Q: What surface of the target does this binder cover? The target is UPF0102 protein F4X46_07545 from Chloroflexota, and the binder is an antibody Fv.

Target: MRQTKEIGQRGERLARAYLRRQGYAILHSNWSCLDGELDIVARRAGSLVFVEVKTRRATNTEAALASINPKKRQRLLNAAYRYLHENGINPENPWRIDVIAIALAADGAATIAHVEDAFDW

Starting design: VH: EVKLEESGGGLVQAGGSMKLSCVASGFTLKYFVMNWVRQSPEKGLEWVAEIIEHRRIVATHYAESVKGRFSISRDDSRSTVYLQMNNLRAEDTGIYYCTRPLYIRSPKGNYWGQGTSVTVSS VL: DIVLTQSPASLAVSPGQRATISCRPSESVEYNGKNYLNWFQQKPGQPPKLLIYAGSKLASGVPARFTGSGSGTDFSLNIHPMEEDDIAMYFCQQHARFPYTFGGGTKLEIK

Here is the predicted structure of the unmutated complex.
């Protein structure tokens, strides 16, 4: 079993638990289409939220946040629009892309940073 | 009423450049995926390019035959989509349509402009 | 690229009869139970008009005499009863993978 896959899966479980605590309803996990994928699709307060989860072994979330590059941003945008179209969602309805960064420390502690509307900063 | 109106076509020499415009009305452009599609007697309908833009992220896709030569863009404040065409070839001759596509389950309709004619002479 | 083979290239049908047009993608255009295939009608001097999306779903304002069927690599557009207003070119289109592609078209005429 690769450590990176195990870390990523744990990060996604932590992110889903975090989102539920914050009042989000999880609609899909690991949704995919032919040209993209979305880690978490959630809804809160009438807005659809696509969440990218980045997990790293670290004491803070800086490295996980830095790992999102311009090509990844484009792929997320494509996947988001695919989701809207495939699920019959009016693109004029509120929606956004968030990032949840998770730092897993050596002692097992997890630090979570939730950046709402991450690509508008 | 949704309308798409292309302009900027005409006659151009091979190797030249041309910029097409598509003015959208009846809907807010920034929320929608937009495409260019061209049509010629030899090749029929041919998808050319797609643009999606949300916030500060732009995603574009191109047909292989136009990659590196064509650039799709848009200006939401002017409700206009553009196609910059460089290093034009005879095989780029055709009618260029601006479209708002409908994919799997979109609640919004599919629309096409009337097209603008592009002729590339040698 | 996914090549869409339409047949026949030309078809003449008597009014009131059935017209059937085939579209065969070179690769499956089905993913997760959804078919990424559209049908367009184009009359002379006009842009294409969407008739059918998702393989079988009727676009708004399109008469019920148009039906789409099939999945994966084998699709049909059926027009019954055939009317004079249906004289046009018909194209299928896939949007499963970039680049999106169209079929070569079928010319439909009155017999």
């Amino acid at each position: 079993m690769r450590q990176t896959k195990e870390i990523g899966q744990r990060g996604e479980r932590l992110a889903r638990a975090y989102l539920r605590r914050q009042g989000y309803a999880i609609l899909h996990s690991n949704w995919s289409c032919l040209d993209g994928e979305l880690d978490i699709v959630a809804r809160r307060a009438g807005s659809l939220v696509f969440v990218e989860v980045k997990t790293r072994r670290a004491t803070n979330t800086e490295a996980a946040l830095a790992s999102i590059n311009p090509k990844k941003r484009q792929r997320l945008l494509n996947a988001a629009y695919r989701y809207l179209h495939e699920n019959g969602i009016n693109p004029e309805n509120p929606w956004r892309i968030d990032v949840i960064a998770i730092a897993l420390a050596a002692d097992g502690a997890a630090t979570i940073a939730h950046v709402e509307d991450a690509f508008d900063w | 009423e949704v309308k798409l109106e292309e302009s900027g076509g005409g006659l151009v020499q091979a190797g030249g450049s041309m910029k097409l415009s598509c003015v959208a009305s009846g809907f807010t452009l920034k929320y929608f995926v937009m495409n260019w599609v061209r049509q010629s007697p030899e090749k029929g309908l041919e998808w050319v390019a797609e643009i999606i833009e949300h916030r500060r992220i732009v995603a574009t896709h191109y047909a292989e035959s136009v990659k590196g030569r064509f650039s799709i863009s848009r200006d939401d404040s002017r409700s206009t989509v553009y196609l910059q065409m460089n290093n034009l070839r005879a095989e780029d001759t055709g009618i260029y349509y601006c479209t708002r596509p409908l994919y799997i389950r979109s609640p919004k309709g599919n629309y096409w402009g009337q097209g603008t004619s592009v002729t590339v002479s040698s | 690229d996914i090549v869409l083979t339409q047949s026949p290239a030309s078809l003449a049908v008597s009014p009131g009869q059935r017209a059937t047009i085939s579209c065969r993608p070179s690769e499956s255009v089905e993913y997760n139970g959804k078919n990424y295939l559209n049908w367009f009608q184009q009359k002379p001097g006009q842009p294409p008009k969407l008739l059918i999306y998702a393989g079988s779903k009727l676009a708004s304002g399109v008469p019920a005499r148009f039906t789409g069927s099939g999945s994966g690599t084998d699709f049909s557009l059926n027009i019954h009863p055939m009317e004079e207003d249906d004289i046009a070119m018909y194209f299928c289109q896939q949007h499963a993978r970039f680049p999106y592609t169209f079929g070569g078209g079928t010319k439909l005429e009155i017999k």

A: It covers a helix face from Arg73 to Glu86, the following stretch through Trp95, and patches around Leu34 and Phe119. All structures and outcomes here are computed predictions, not measurements. Binder residues carry H: or L: for the heavy or light chain, target residues have no prefix, and numbering is sequential along each chain.

Q: Round 1 mutates H: phenylalanine 32 to methionine. Which way does affinity shift?

A: Downward; it likely drops, so the start remains the running best. H:Phe32, in CDR-H1, rests against Pro91 and Glu92, while the variant has no reliably predicted pose. A flat ring may suit that loop better than a flexible chain.

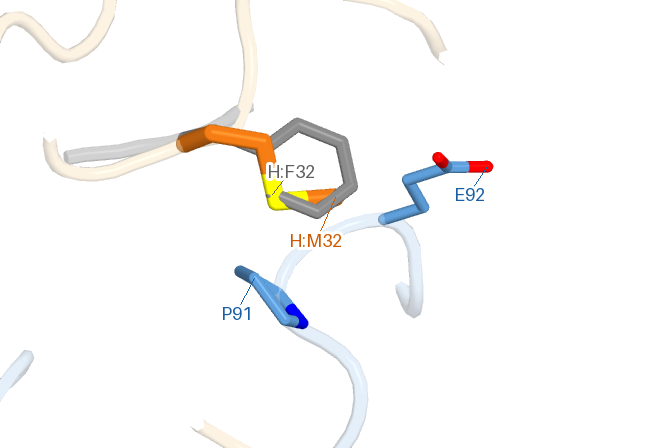
H: phenylalanine 32 to methionine, with the old side chain gray, the new one orange, and the target's Pro91 and Glu92 blue. In every panel, a dashed line is a polar contact in that particular model; only those that persist from model to model count as bonds in the text.

Q: Round 2 combines H: tyrosine 31 to lysine, H: arginine 56 to asparagine and L: alanine 96 to leucine. What's the binding outcome?

A: A large predicted reduction, and the set is dropped. H:Tyr31 lies against Pro91 and Glu92, its backbone hydrogen-bonding to Tyr81. H:Arg56 only grazes Trp121, as L:Ala96 does Leu34 and Arg82. The variant cannot be placed with confidence. Losing the ring may matter, but no single mutation can be blamed.

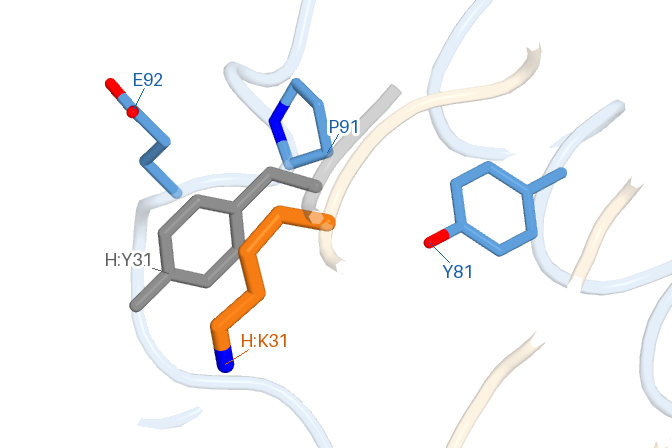
H: tyrosine 31 to lysine, beside the target's Tyr81, Pro91 and Glu92.

Q: After round 3, H: alanine 59 to phenylalanine, how well does it bind?

A: Probably far less well, so alanine stays. This CDR-H2 residue brushes Gln74, Leu77 and Asn78. No dependable pose emerges with phenylalanine, perhaps because a ring cannot fit so near the helix.

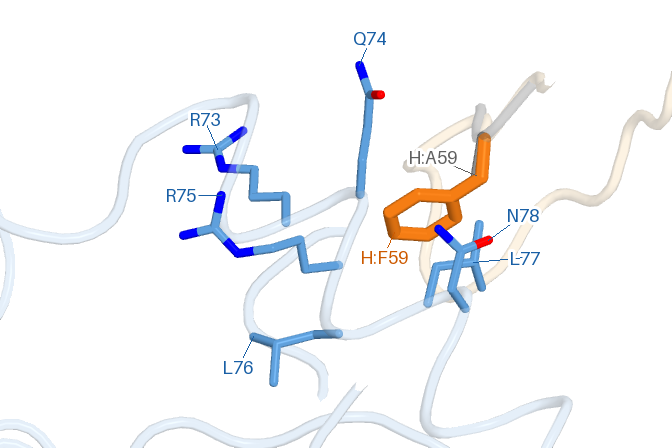
H: alanine 59 to phenylalanine, laid onto the earlier pose beside the target's Arg73 through Asn78.

Q: Briefly, round 4: L: tyrosine 31 to glutamate, and binding?

A: Predicted to suffer badly, so tyrosine stays. From CDR-L1, it covers Ser32, Cys33 and Leu34 and hydrogen-bonds to Ser32. The variant's placement is uncertain, but a charged carboxylate is plausibly a poor cover for this largely nonpolar patch.

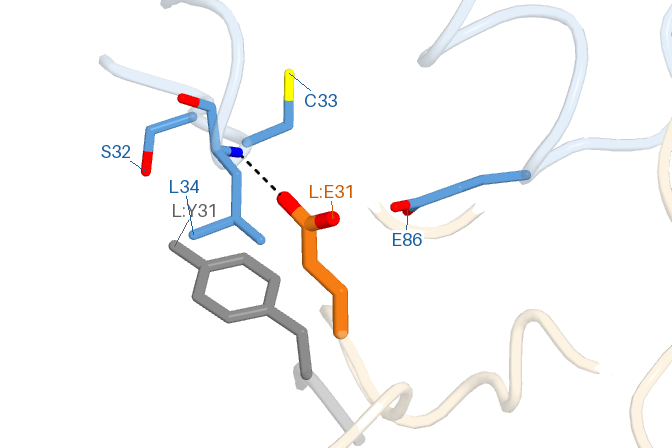
L: tyrosine 31 to glutamate, with the target's Ser32, Cys33, Leu34 and Glu86.

Q: Round 5 is H: isoleucine 52 to lysine. Worth it?

A: Probably, yes. A gain in binding is predicted, making this the running best. In CDR-H2, lysine keeps isoleucine's contacts with Leu77 and Tyr81 and reaches Asn78 with a hydrogen bond. Its carbon stem seems to supply the packing while its amine finds a polar partner. Elsewhere, the H:Glu53 backbone gains a hydrogen bond to Tyr81, though some contacts go, including the backbone bond between H:Arg105 and His85.

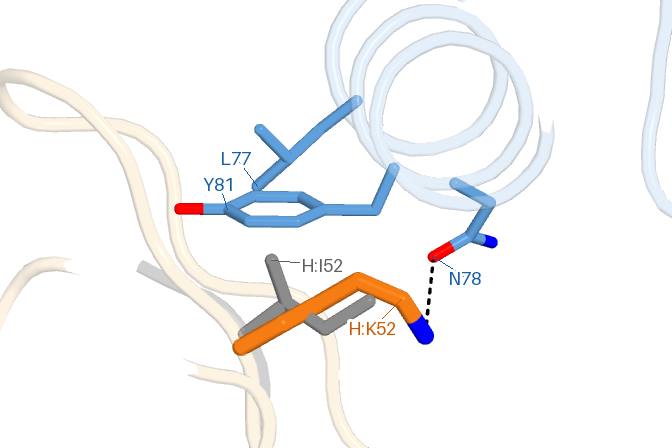
H: isoleucine 52 to lysine, with the target's Leu77, Asn78 and Tyr81.

Q: Round 6 pairs H: lysine 52 to valine with L: arginine 97 to threonine. Which way does affinity move?

A: Downward, likely by a lot; neither is kept. No trustworthy pose is predicted. Valine cannot make lysine's hydrogen bond to Asn78, whereas L:Arg97 only skims Leu34. That makes the heavy-chain change the likelier cause, without isolating it.

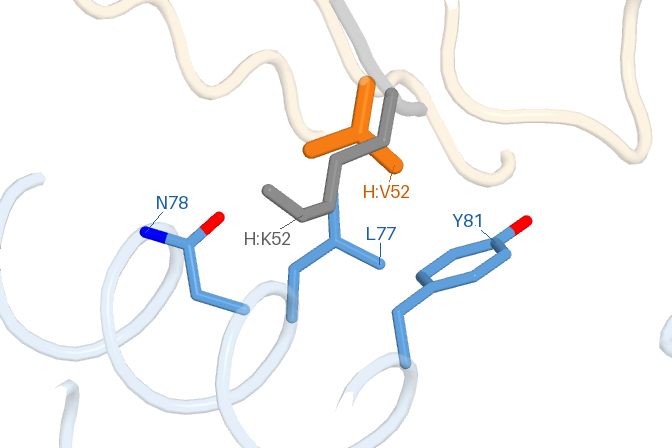
H: lysine 52 to valine, with the target's Leu77, Asn78 and Tyr81.

Q: What's the binding outcome of round 7, H: threonine 28 to lysine plus H: phenylalanine 32 to tyrosine?

A: A predicted improvement, and both join the running best. H:Tyr32 keeps the ring against Pro91 and Glu92 and adds a hydrogen bond to Glu92. H:Lys28, like the threonine, hardly reaches Glu92. Elsewhere, L:Lys34 gains a salt bridge to Glu86, and L:Tyr31 loses its packing against Ser32. The new hydroxyl is a plausible explanation, though the mutations come together.

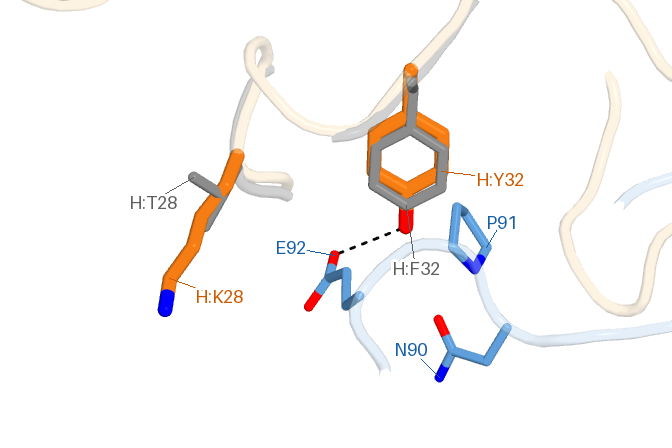
H: phenylalanine 32 to tyrosine and H: threonine 28 to lysine, near the target's Asn90, Pro91 and Glu92.

Q: Round 8 brings H: arginine 56 to asparagine, H: isoleucine 57 to valine and H: isoleucine 104 to tyrosine. How well does it bind afterward?

A: Probably better than before, so all three carry forward. By now H:Arg56 lies against Asp120 and Trp121, hydrogen-bonding to the latter's backbone; H:Asn56 instead bonds backbone to backbone with Phe119. H:Val57 keeps the contacts with Arg73, Leu77 and Phe119, and H:Tyr104, in CDR-H3, keeps the one with Glu86. Smaller side chains may let CDR-H2 settle closer, but the credit belongs to the set.

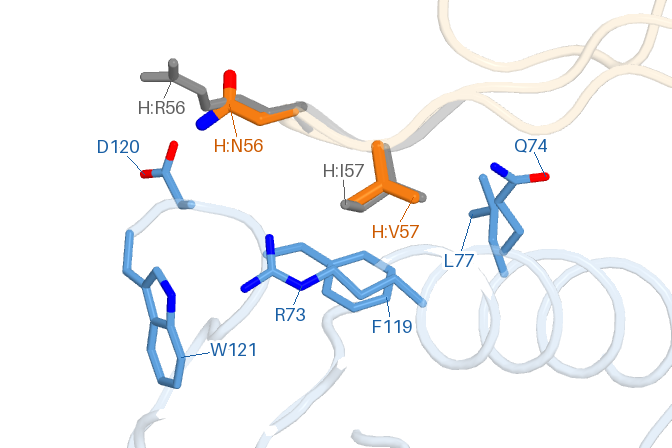
H: isoleucine 57 to valine and H: arginine 56 to asparagine, near the target's Arg73, Leu77, Phe119, Asp120 and Trp121.

Q: Briefly, round 9: H: valine 33 to isoleucine, H: tyrosine 103 to phenylalanine and H: serine 106 to valine. And binding?

A: Likely impaired, so the running best stands. H:Ile33 still meets Tyr81, but H:Phe103 trades His85 for Tyr81, Leu84 and Pro91. H:Val106 makes no lasting contact, and the backbone bonds from H:Ser106 and H:Arg105 to His85 disappear. Although the H:Leu102 backbone picks up His85, CDR-H3 appears to shift unfavorably.

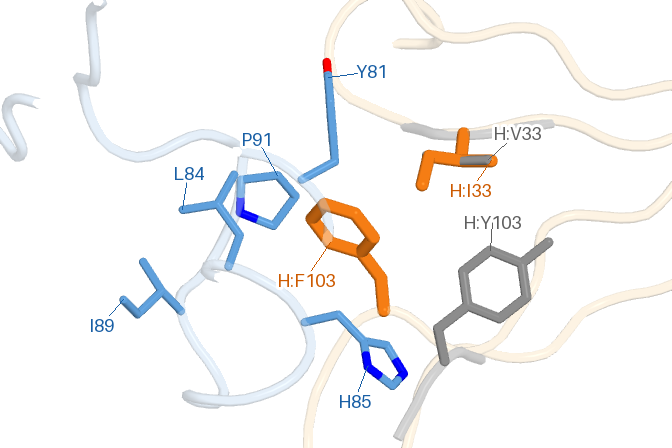
H: tyrosine 103 to phenylalanine and H: valine 33 to isoleucine, with the old binder laid onto the new pose near the target's Tyr81, Leu84, His85 and Pro91.

Q: Is round 10, H: arginine 105 to alanine, worth it?

A: Not for binding; no real change is expected, and arginine stays. Both residues bond to His85 backbone to backbone, which may explain why the side chain matters little. The bond between H:Asn56 and Phe119 is lost without evident cost.

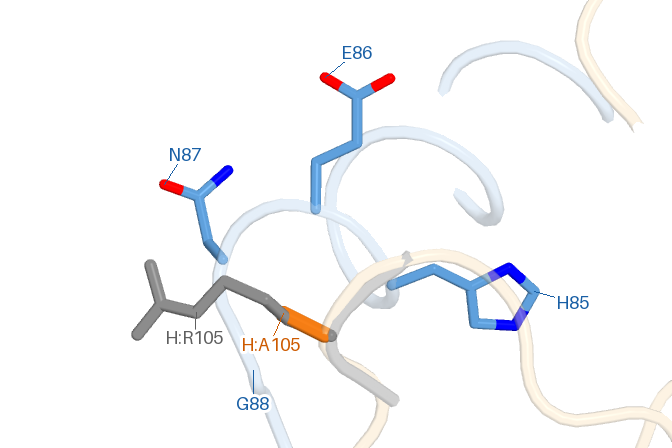
H: arginine 105 to alanine, beside the target's His85 through Gly88.

Q: Predict how round 11, H: tyrosine 32 to glutamine, shifts affinity.

A: Downward; it likely falls, and tyrosine is retained. Glutamine gives up Pro91 and the hydrogen bond to Glu92, which it merely brushes. A salt bridge from H:Lys108 to Glu92 apparently cannot compensate. As with methionine, the missing ring seems important.

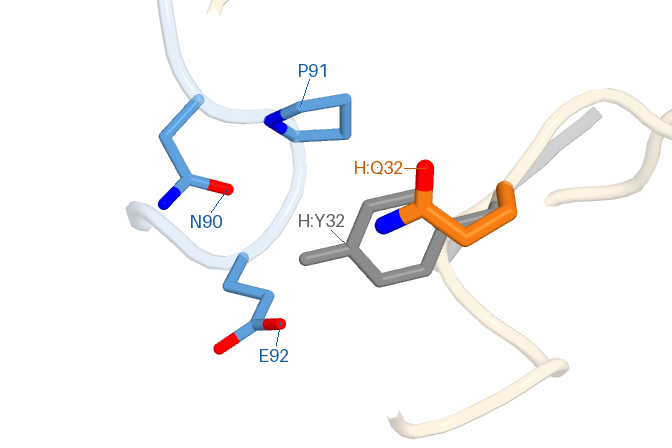
H: tyrosine 32 to glutamine, near the target's Asn90, Pro91 and Glu92.

Q: What's the binding outcome of round 12, H: valine 57 to arginine?

A: A steep predicted reduction, so valine stays. It nestles among Arg73, Leu77 and Phe119, while the variant finds no convincing pose. Arginine may crowd the site and repel Arg73.

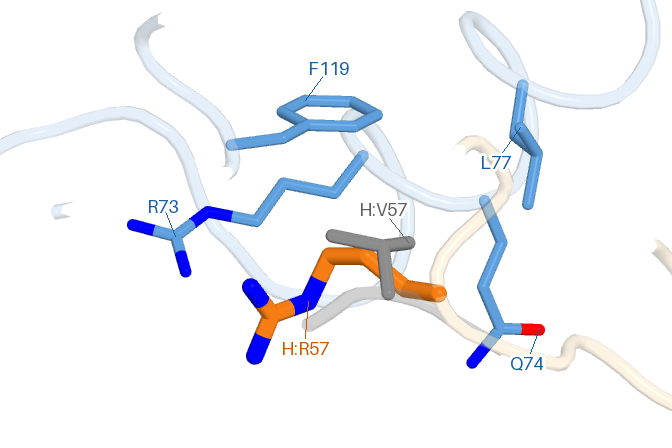
H: valine 57 to arginine, laid onto the earlier pose among the target's Arg73, Gln74, Leu77 and Phe119.

Q: After round 13, H: glutamate 53 to lysine, how well does it bind?

A: Probably better, and this becomes the running best. Either residue hydrogen-bonds to Tyr81 through its backbone, so the direct contacts do not explain the gain. Elsewhere, H:Asn56 and H:Val57 settle against Trp121, H:Val57 leaves Leu77, and L:Tyr36 picks up Leu34.

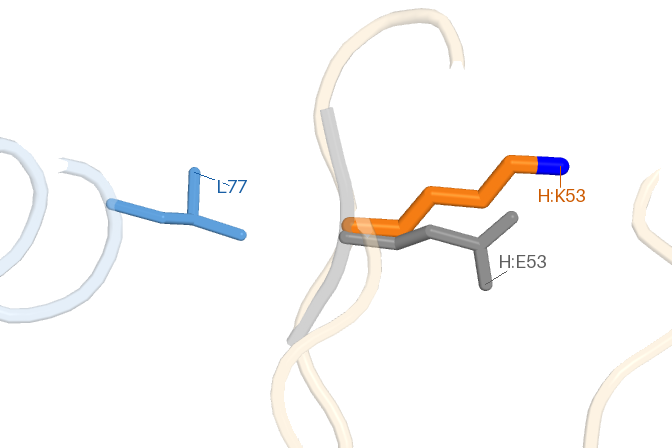
H: glutamate 53 to lysine, with the target's Leu77.

Q: Briefly, round 14: H: tyrosine 32 to glutamine with L: tyrosine 36 to arginine. And binding?

A: Predicted to weaken; neither is kept. H:Gln32 has no stable hold on the target. In CDR-L1, L:Arg36 forms a salt bridge with Glu86, replacing tyrosine's hydrogen bond there and its packing against Leu34 and Glu86. Hydrogen bonds from H:His61 to Asn78 and H:Ser106 to His85 also go. Glutamine is unfavorable alone, so arginine's own effect is unclear.

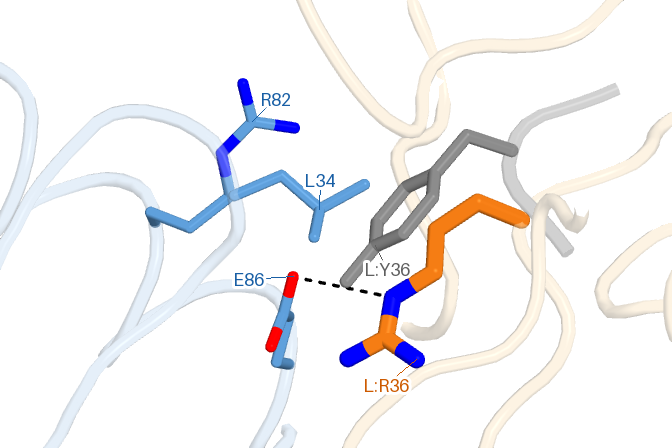
L: tyrosine 36 to arginine, near the target's Leu34, Arg82 and Glu86.

Q: Which design is best overall?

A: The one from round 13, predicted to bind far better than the start, with a confidently modelled interface. It carries H:Lys28, H:Tyr32, H:Lys52, H:Lys53, H:Asn56, H:Val57 and H:Tyr104.

Final design: VH: EVKLEESGGGLVQAGGSMKLSCVASGFKLKYYVMNWVRQSPEKGLEWVAEIKKHRNVVATHYAESVKGRFSISRDDSRSTVYLQMNNLRAEDTGIYYCTRPLYYRSPKGNYWGQGTSVTVSS VL: DIVLTQSPASLAVSPGQRATISCRPSESVEYNGKNYLNWFQQKPGQPPKLLIYAGSKLASGVPARFTGSGSGTDFSLNIHPMEEDDIAMYFCQQHARFPYTFGGGTKLEIK

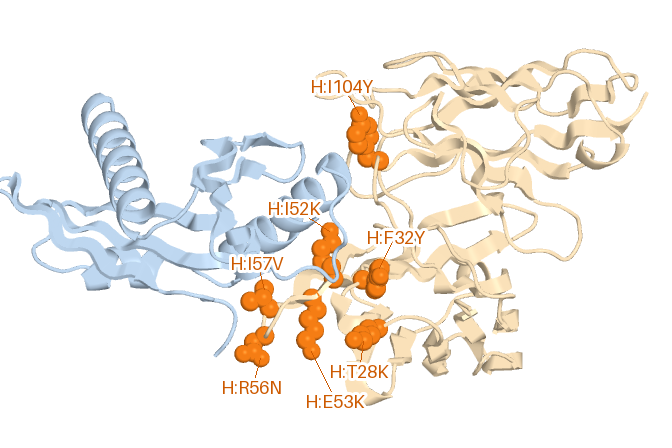
The whole final complex, with the target pale blue, the binder pale orange and side chains that differ from the start as orange spheres.

Q: So what does this target want from a binder?

A: The predictions favor aromatic rings against Pro91 and Glu92, especially H:Tyr32, and L:Tyr31 over Cys33 and Leu34. Along the helix, they favor H:Lys52, long enough to pack and still donate a hydrogen bond to Asn78, with lysine rather than glutamate next door. Compact, nonpolar H:Val57 and H:Ala59 suit the region near Arg73 and Gln74. His85 is held largely by the CDR-H3 backbone, so loop shape seems to matter there, while L:Lys34 and L:Tyr36 partner Glu86.

They disfavor methionine or glutamine in place of H:Tyr32, an acid at L:Tyr31, bulk at H:Ala59, a long positive side chain at H:Val57, and combinations that disturb the backbone pairing with His85.